# Nanobody mutants against a DUF4259 protein

The target is a DUF4259 domain-containing protein from Corynebacterium.

Target sequence: MSNWDEFIFSEEDNADFLDELADLDGPDIAGALVDAVNVALREEQSGSVDYSVGLCAATVAAIWCGAPFSTATVADDHPFIRAHIGECPANLQEVALQLMDGEMERREDEEDLEAEGLETFVEALS

Starting nanobody, numbered sequentially: QVQLVESGGGLVQAGGSLRLSCAASGSDVSKHLTGWYRQAPGKQRELVAAILTGGFTLYADSVKGRFTLSRDNAKNTVYLQMNSLKPEDTAVYYCNVDAGEEYWGQGTQVTVSS

Backbone model:
Amino acid sequence: MSNWDEFIFSEEDNADFLDELADLDGPDIAGALVDAVNVALREEQSGSVDYSVGLCAATVAAIWCGAPFSTATVADDHPFIRAHIGECPANLQEVALQLMDGEMERREDEEDLEAEGLETFVEALS
Amino acid sequence: QVQLVESGGGLVQAGGSLRLSCAASGSDVSKHLTGWYRQAPGKQRELVAAILTGGFTLYADSVKGRFTLSRDNAKNTVYLQMNSLKPEDTAVYYCNVDAGEEYWGQGTQVTVSS
Repeated sequence: MSNWDEFIFSEEDNADFLDELADLDGPDIAGALVDAVNVALREEQSGSVDYSVGLCAATVAAIWCGAPFSTATVADDHPFIRAHIGECPANLQEVALQLMDGEMERREDEEDLEAEGLETFVEALS
Repeated sequence: QVQLVESGGGLVQAGGSLRLSCAASGSDVSKHLTGWYRQAPGKQRELVAAILTGGFTLYADSVKGRFTLSRDNAKNTVYLQMNSLKPEDTAVYYCNVDAGEEYWGQGTQVTVSS
């Protein structure tokens, strides 16, 4: 079973999202992450593409807040992931935590056991 | 003050096309999360399409391949081109801009007859 970051970064739409972010400058990357998280926070369908992209964005935010991660190849292919470690904007951290707390609750309520280690990323956002 | 003016809704036969417009004032659509949501009677409002800061575009699965979101920064306007319309696309369509606070248009009715 994959770790959370391996799971969420491997989905095709999320890989496309990360590829597009890699062409932006730092402020636009942070803005895109905030936007993706906010769209996901408005969604009530946890299986939707926009919810998944939001979780992907929140996972990047957690890494910027110091979460240990296992996806070295993804981080190498998308240098912004490592470039801003220690520099997570407070507004991004806040909305990312809200989304990932909600995902933690959903997984408990629905007994969803796909992927391990989400709690580590939530802890880094806390 | 941010104001959003929607246009382009109406009645159309299944298989037809409509183009919705959302003209914004008081905010630069190129710098903010902008998109379209829809709500059918008795249902929850749902995302149709959004464009993020930096240009990444999201589409609901139910509209992928049929709807195209675009932005004209010179006119500060966002468009939703809707092709191959189906009766289940019938809803009020709302333009949304998130510029620190959420701003919504008044909505435009789209009705697709079979």

All structures and changes in binding described here are computed, not measured.

## D98L

Problem: The starting nanobody is the first template. What does D98L in CDR3 do?

Solution: It is predicted to improve binding and becomes the template. Leucine trades a salt bridge with target R42 for contact with target N38. The bridge may be dispensable because binder E102 also pairs with that arginine.

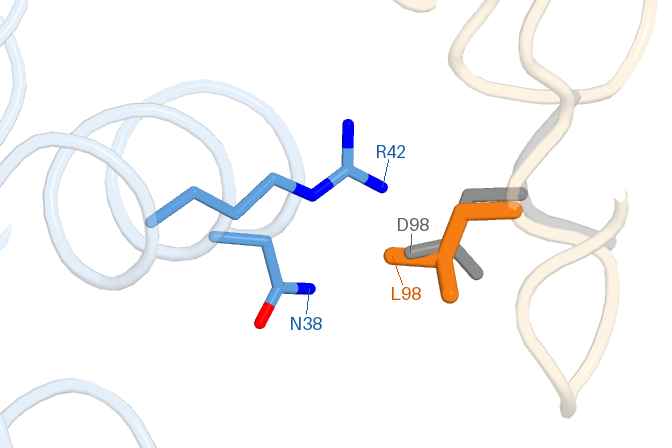
D98L beside target N38 and R42, with the old side chain gray, the new orange and target residues blue. Each close-up shows one of several predicted models, with close polar atoms joined by dashes; the text follows the consensus of the predictions, so the two can differ.

## L33R and L58G

Problem: How does L33R in CDR1 fare with L58G in CDR2?

Solution: The mutant is inferior by the score. The nanobody docks differently, with its R33 hydrogen-bonding to the backbone of target E20 and A22. Both leucines had touched target V39, so losing nonpolar anchors may explain the shift.

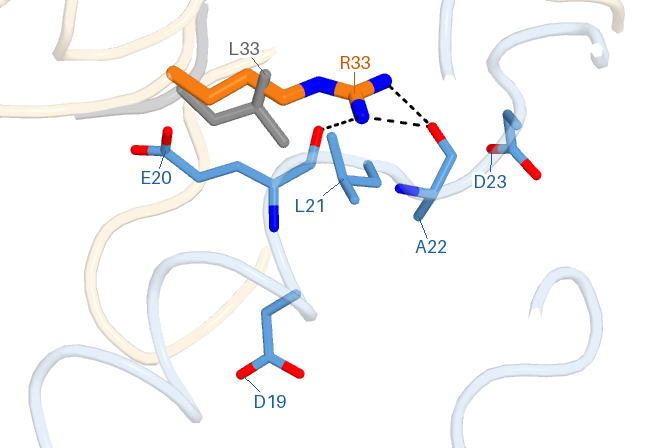
L33R near target E20 and A22, with the old binder overlaid on the new pose.

## E102D

Problem: Does shortening an acidic CDR3 residue through E102D matter?

Solution: The replacement is predicted to be tolerated, leaving the template unchanged. Aspartate keeps the salt bridge to target R42, suggesting that glutamate's extra reach adds little.

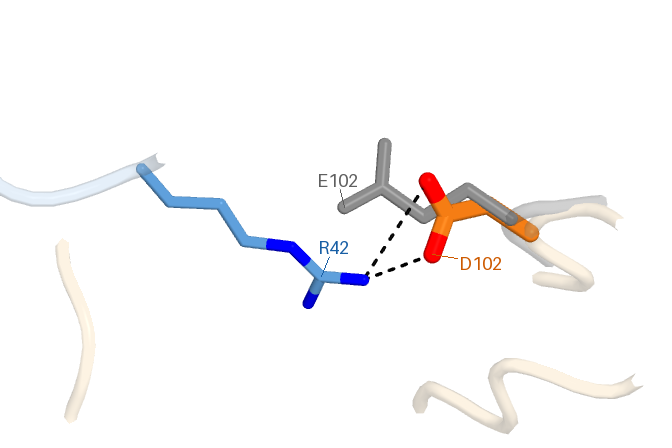
E102D beside target R42.

## L52I

Problem: What follows from L52I in CDR2?

Solution: It is computed to be unfavorable. Isoleucine keeps target D35 and exchanges A36 for F17 and A32. These contacts do not explain the decline, though branching near the backbone may fit poorly.

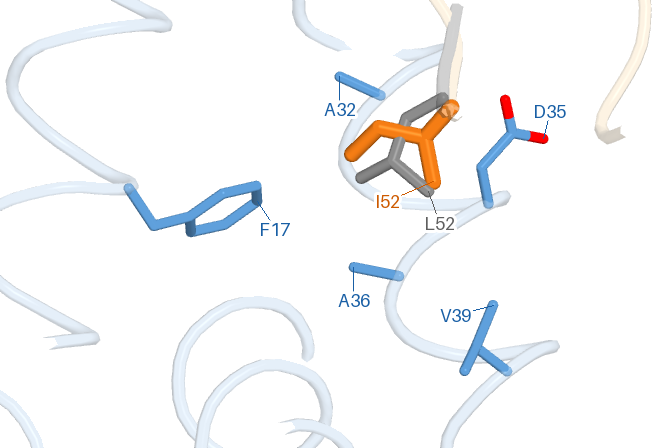
L52I among target F17, A32, D35 and A36.

## L33K

Problem: What does a positive charge in CDR1, L33K, do?

Solution: It is predicted to impair binding. Lysine still touches target D35 and V39 but forms no salt bridge, while binder Y37 and N96 lose hydrogen bonds to target R42. An unpaired charge beside valine is probably costly.

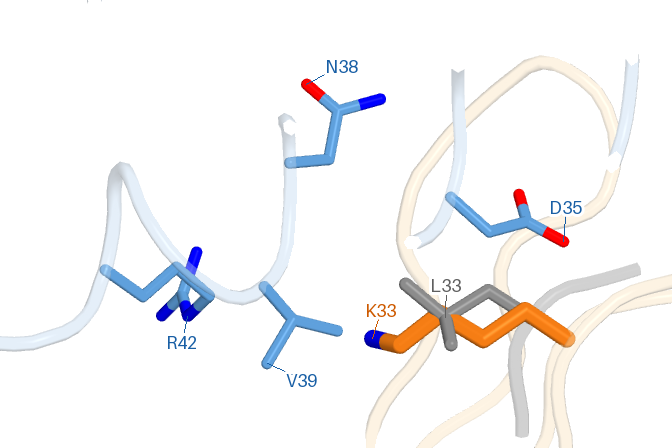
L33K near target D35, V39 and R42.

## L33F and F56M

Problem: How does L33F in CDR1 combine with F56M in CDR2?

Solution: The pair comes out behind in the prediction. Both positions keep their partners, and methionine adds target L21. However, binder L52, T53 and L58 lose target A36, D28 and V39 respectively, hinting at a disturbed fit.

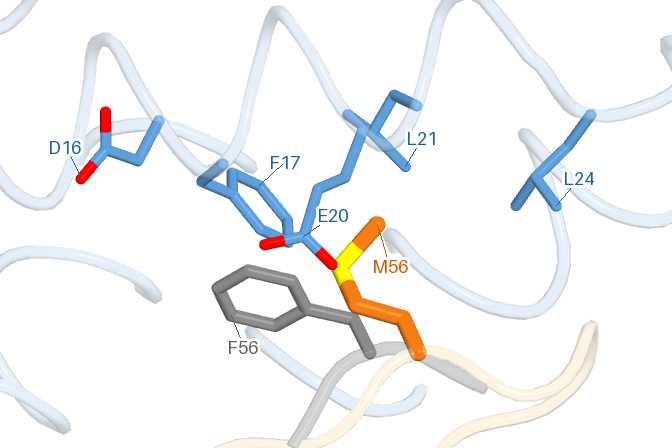
F56M near target F17, E20 and L21.

## L52F and Y59P

Problem: What happens with L52F and Y59P, both in CDR2?

Solution: The mutant is superior by the score and becomes the template. Phenylalanine keeps target D35 and A36 and adds F17, A32 and V53, apparently filling a largely nonpolar pocket. Proline only grazes target V49, which binder L58 and D61 now contact. The ring is the likelier contributor, but neither replacement is tested alone.

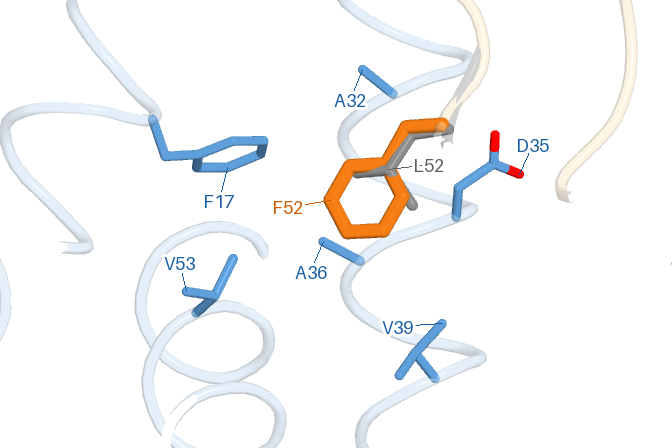
L52F among target F17, A32, D35, A36 and V53.

## F52Y

Problem: What does adding a hydroxyl through F52Y do?

Solution: It is predicted to be severely damaging. Tyrosine gains target V39 but loses A32 and V53. The pocket probably cannot accommodate the hydroxyl without displacing the ring.

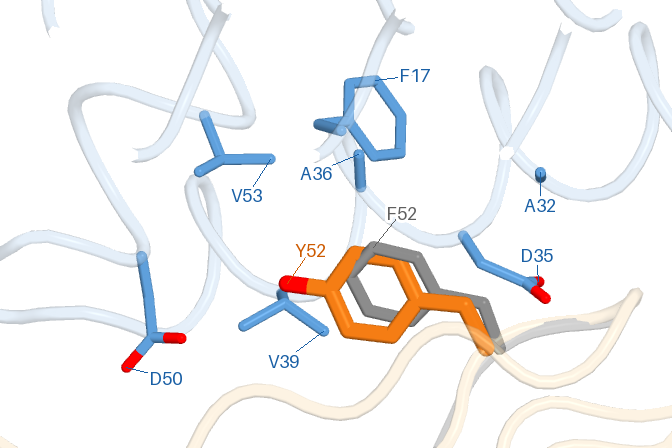
F52Y among target F17, A32, V39 and V53.

## F52N

Problem: How does the small, polar replacement F52N fare?

Solution: It is computed to be highly unfavorable. No reliable docking arrangement emerges, so new contacts cannot be assigned. Asparagine presumably lacks the nonpolar bulk that phenylalanine sets against target F17 and V53.

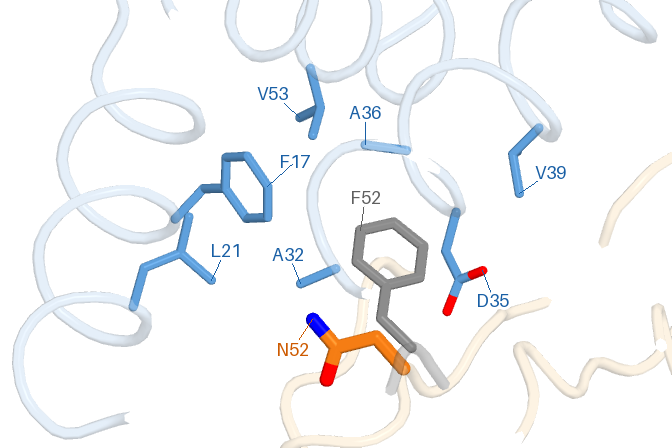
F52N overlaid on the template's pose near target F17, A36 and V53.

## T53Y and G54W

Problem: What results from two aromatic CDR2 replacements, T53Y and G54W?

Solution: The mutant falls far behind in the prediction. Tyrosine hydrogen-bonds to target D28, but threonine's bonds to target D35 vanish. Tryptophan reaches target L21, L24 and A32, while binder F52 loses A32. The added bulk may push the loop out of place.

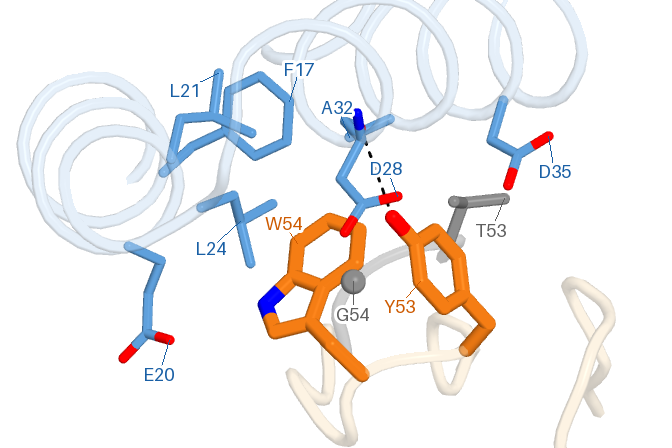
T53Y and G54W near target L21, L24, D28, A32 and D35.

## T53R and L98E

Problem: How does T53R in CDR2 fare with L98E in CDR3?

Solution: The pair is predicted to be neutral, and the template stays. Arginine forms a salt bridge with target D35 and a hydrogen bond to the target G31 backbone. Glutamate swaps target N38 for a salt bridge with R42. A gain and a loss may cancel, or both effects may be small.

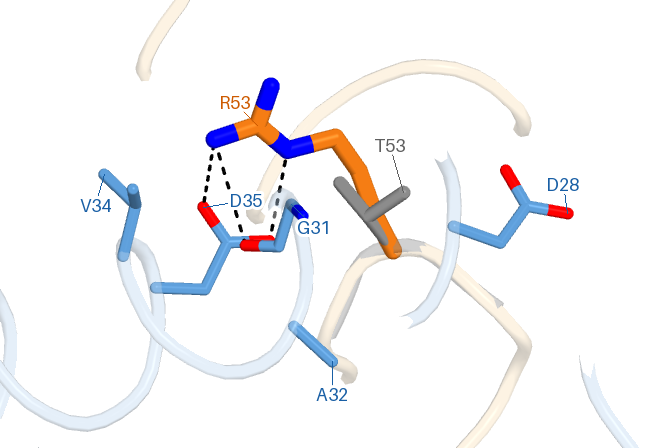
T53R beside target G31 and D35.

## L33N and P59K

Problem: What do L33N in CDR1 and P59K in CDR2 do?

Solution: They are predicted to impair binding greatly. Asparagine keeps target D35 but loses V39, while lysine, like proline, only brushes target V49. Binder F52 also loses target A32. Reduced nonpolar contact or altered loop shape could be responsible.

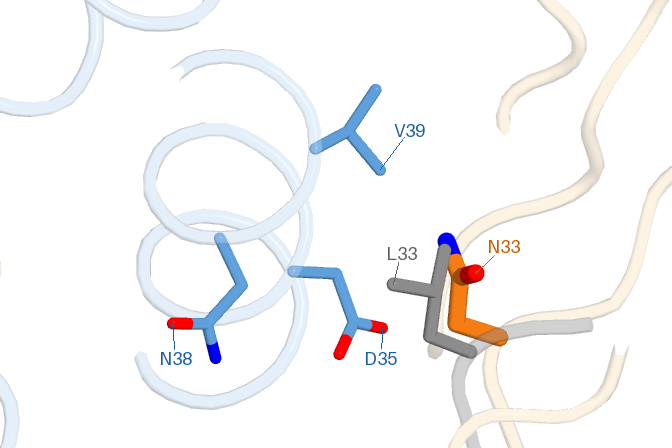
L33N near target D35 and V39.

## L33S and F52L

Problem: How does a mutant with two smaller side chains, L33S and F52L, compare?

Solution: It is far inferior by the score. Serine loses target V39, and leucine retains only target D35 and A36. Shrinking both probably leaves the central nonpolar surface poorly covered.

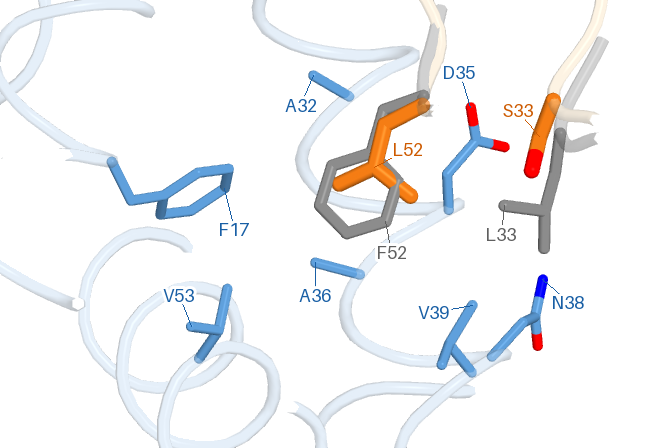
L33S and F52L near target F17, D35, A36, V39 and V53.

## F52L and L98D

Problem: What happens when F52L and L98D restore two starting residues?

Solution: The combination is computed to be unfavorable. Leucine loses target A32 and V53, and binder L47 and L58 lose target D50. Aspartate regains its salt bridge with target R42, which apparently cannot compensate.

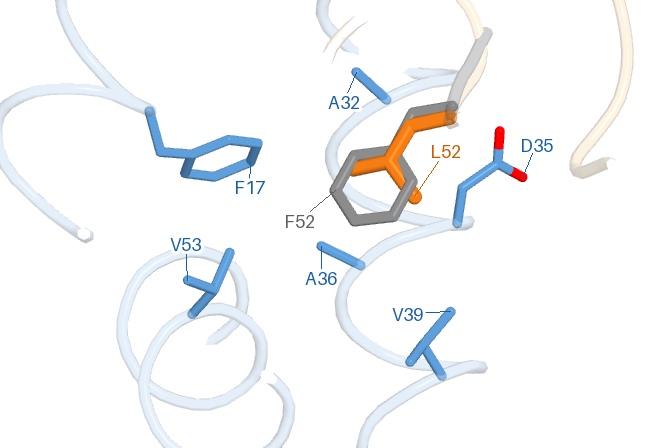
F52L among target F17, A32, D35, A36 and V53.

## T53R and E102W

Problem: How does T53R fare alongside E102W in CDR3?

Solution: The pair is predicted to be advantageous and becomes the template. Arginine again engages target G31 and D35. Tryptophan gives up a salt bridge to lie against target R42 and N38. Binder W104 also meets that arginine, while binder Y37 and N96 lose their hydrogen bonds to it. Aromatic rings suit arginine's flat charged group, but the credit cannot be divided between the replacements.

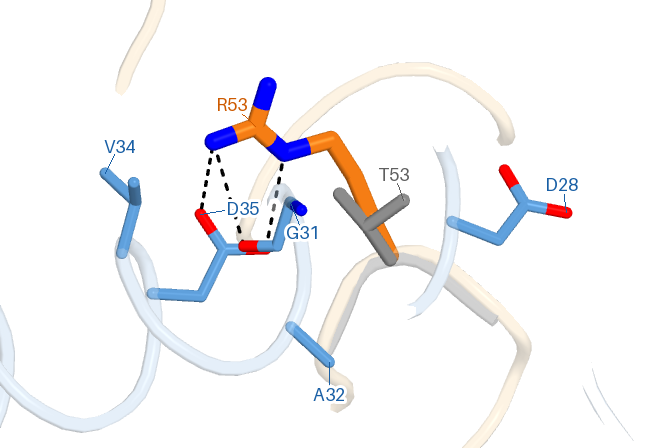
T53R beside target G31 and D35.

## F52V and R53K

Problem: What follows from F52V with R53K in CDR2?

Solution: The mutant is predicted to be severely damaging to binding. Valine loses target F17, A36 and V53. Lysine keeps the positive charge but neither the salt bridge to target D35 nor the hydrogen bond to G31. An underfilled pocket plausibly contributes.

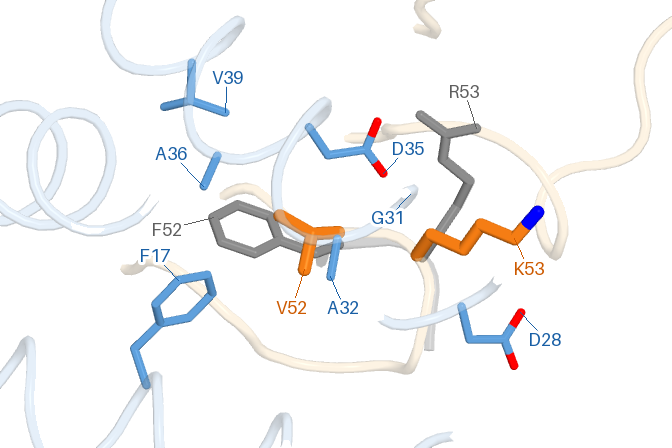
F52V and R53K near target F17, G31, D35 and A36.

## R53Q and F56Y

Problem: How do R53Q and F56Y in CDR2 compare with the template?

Solution: They come out about level in the prediction and are not carried forward. Glutamine hydrogen-bonds to target D35, suggesting that a charge is optional here. Tyrosine keeps phenylalanine's contacts with target F17 and E20, so this site seems to have room for a hydroxyl.

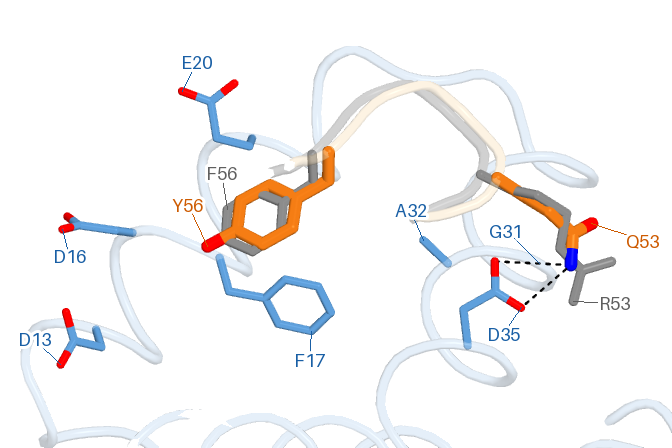
R53Q and F56Y near target F17, E20, G31 and D35.

## L98K and W102D

Problem: What do two charged CDR3 replacements, L98K and W102D, do?

Solution: They are computed to be highly unfavorable. The nanobody repositions, with lysine touching target D23 and aspartate finding no steady partner. Aspartate was tolerated at binder position 102 earlier, so repulsion between lysine and target R42 may add to the loss of tryptophan.

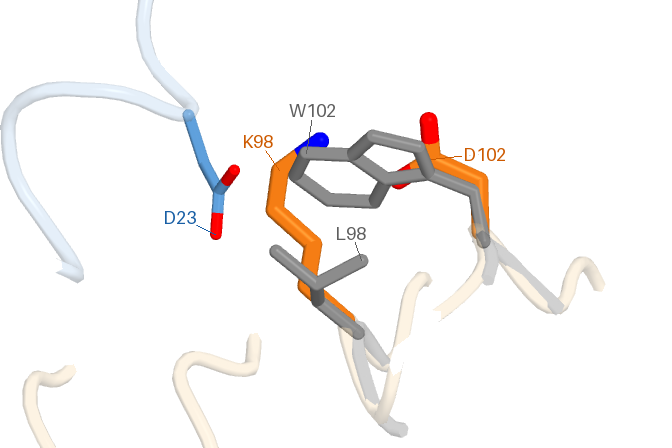
L98K and W102D with target D23, the old binder overlaid on the new pose.

## G54D and L58V

Problem: What is the effect of G54D and L58V in CDR2?

Solution: The mutant is far inferior by the score, and its placement is uncertain. Aspartate might repel target D28, which glycine grazed, and valine may be too short to cover target V49, D50 and V53 as leucine did.

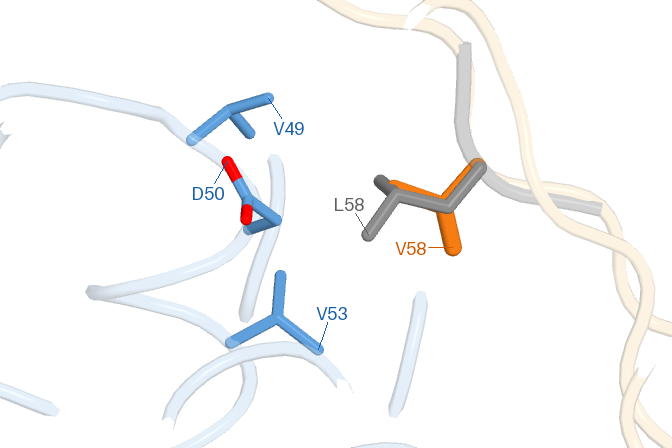
L58V overlaid on the template's pose near target V49, D50 and V53.

## The resulting design

The best design carries L52F, T53R, Y59P, D98L and E102W. It is far superior to the start by the score, and its interface is predicted with confidence.

Final sequence: QVQLVESGGGLVQAGGSLRLSCAASGSDVSKHLTGWYRQAPGKQRELVAAIFRGGFTLPADSVKGRFTLSRDNAKNTVYLQMNSLKPEDTAVYYCNVLAGEWYWGQGTQVTVSS

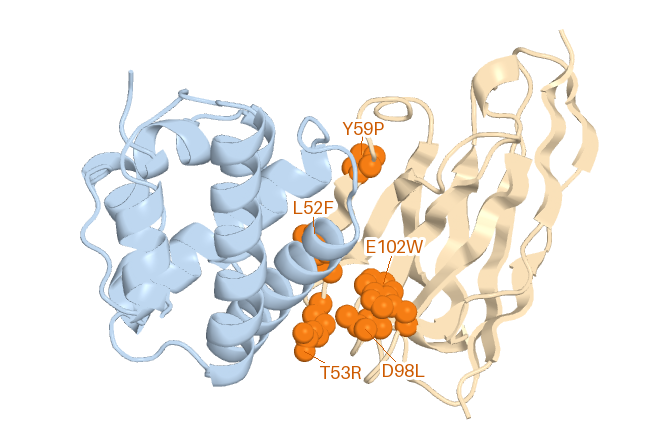
The final complex, with the target pale blue, the binder pale orange and side chains changed from the start as orange spheres.

## What this target wants

Although the target is acidic, the predictions favor a nonpolar core. Binder position 52 does best with phenylalanine, against target F17, A32, A36 and V53. Around it, they favor leucine at binder 33 against target V39, leucine at 58 against target V49 and V53, and an aromatic ring at 56 against target F17 and E20.

Binder position 53 suits a hydrogen-bond donor to target D35, such as arginine, glutamine or threonine. Near target N38 and R42, the predictions favor binder L98 and W102, although acidic residues can also serve.

They disfavor smaller or polar residues at binder 52, including tyrosine, and lysine at 33. Every mutant that replaces binder G54 or shortens L58 also falls behind, though each carries a second replacement that may share the blame.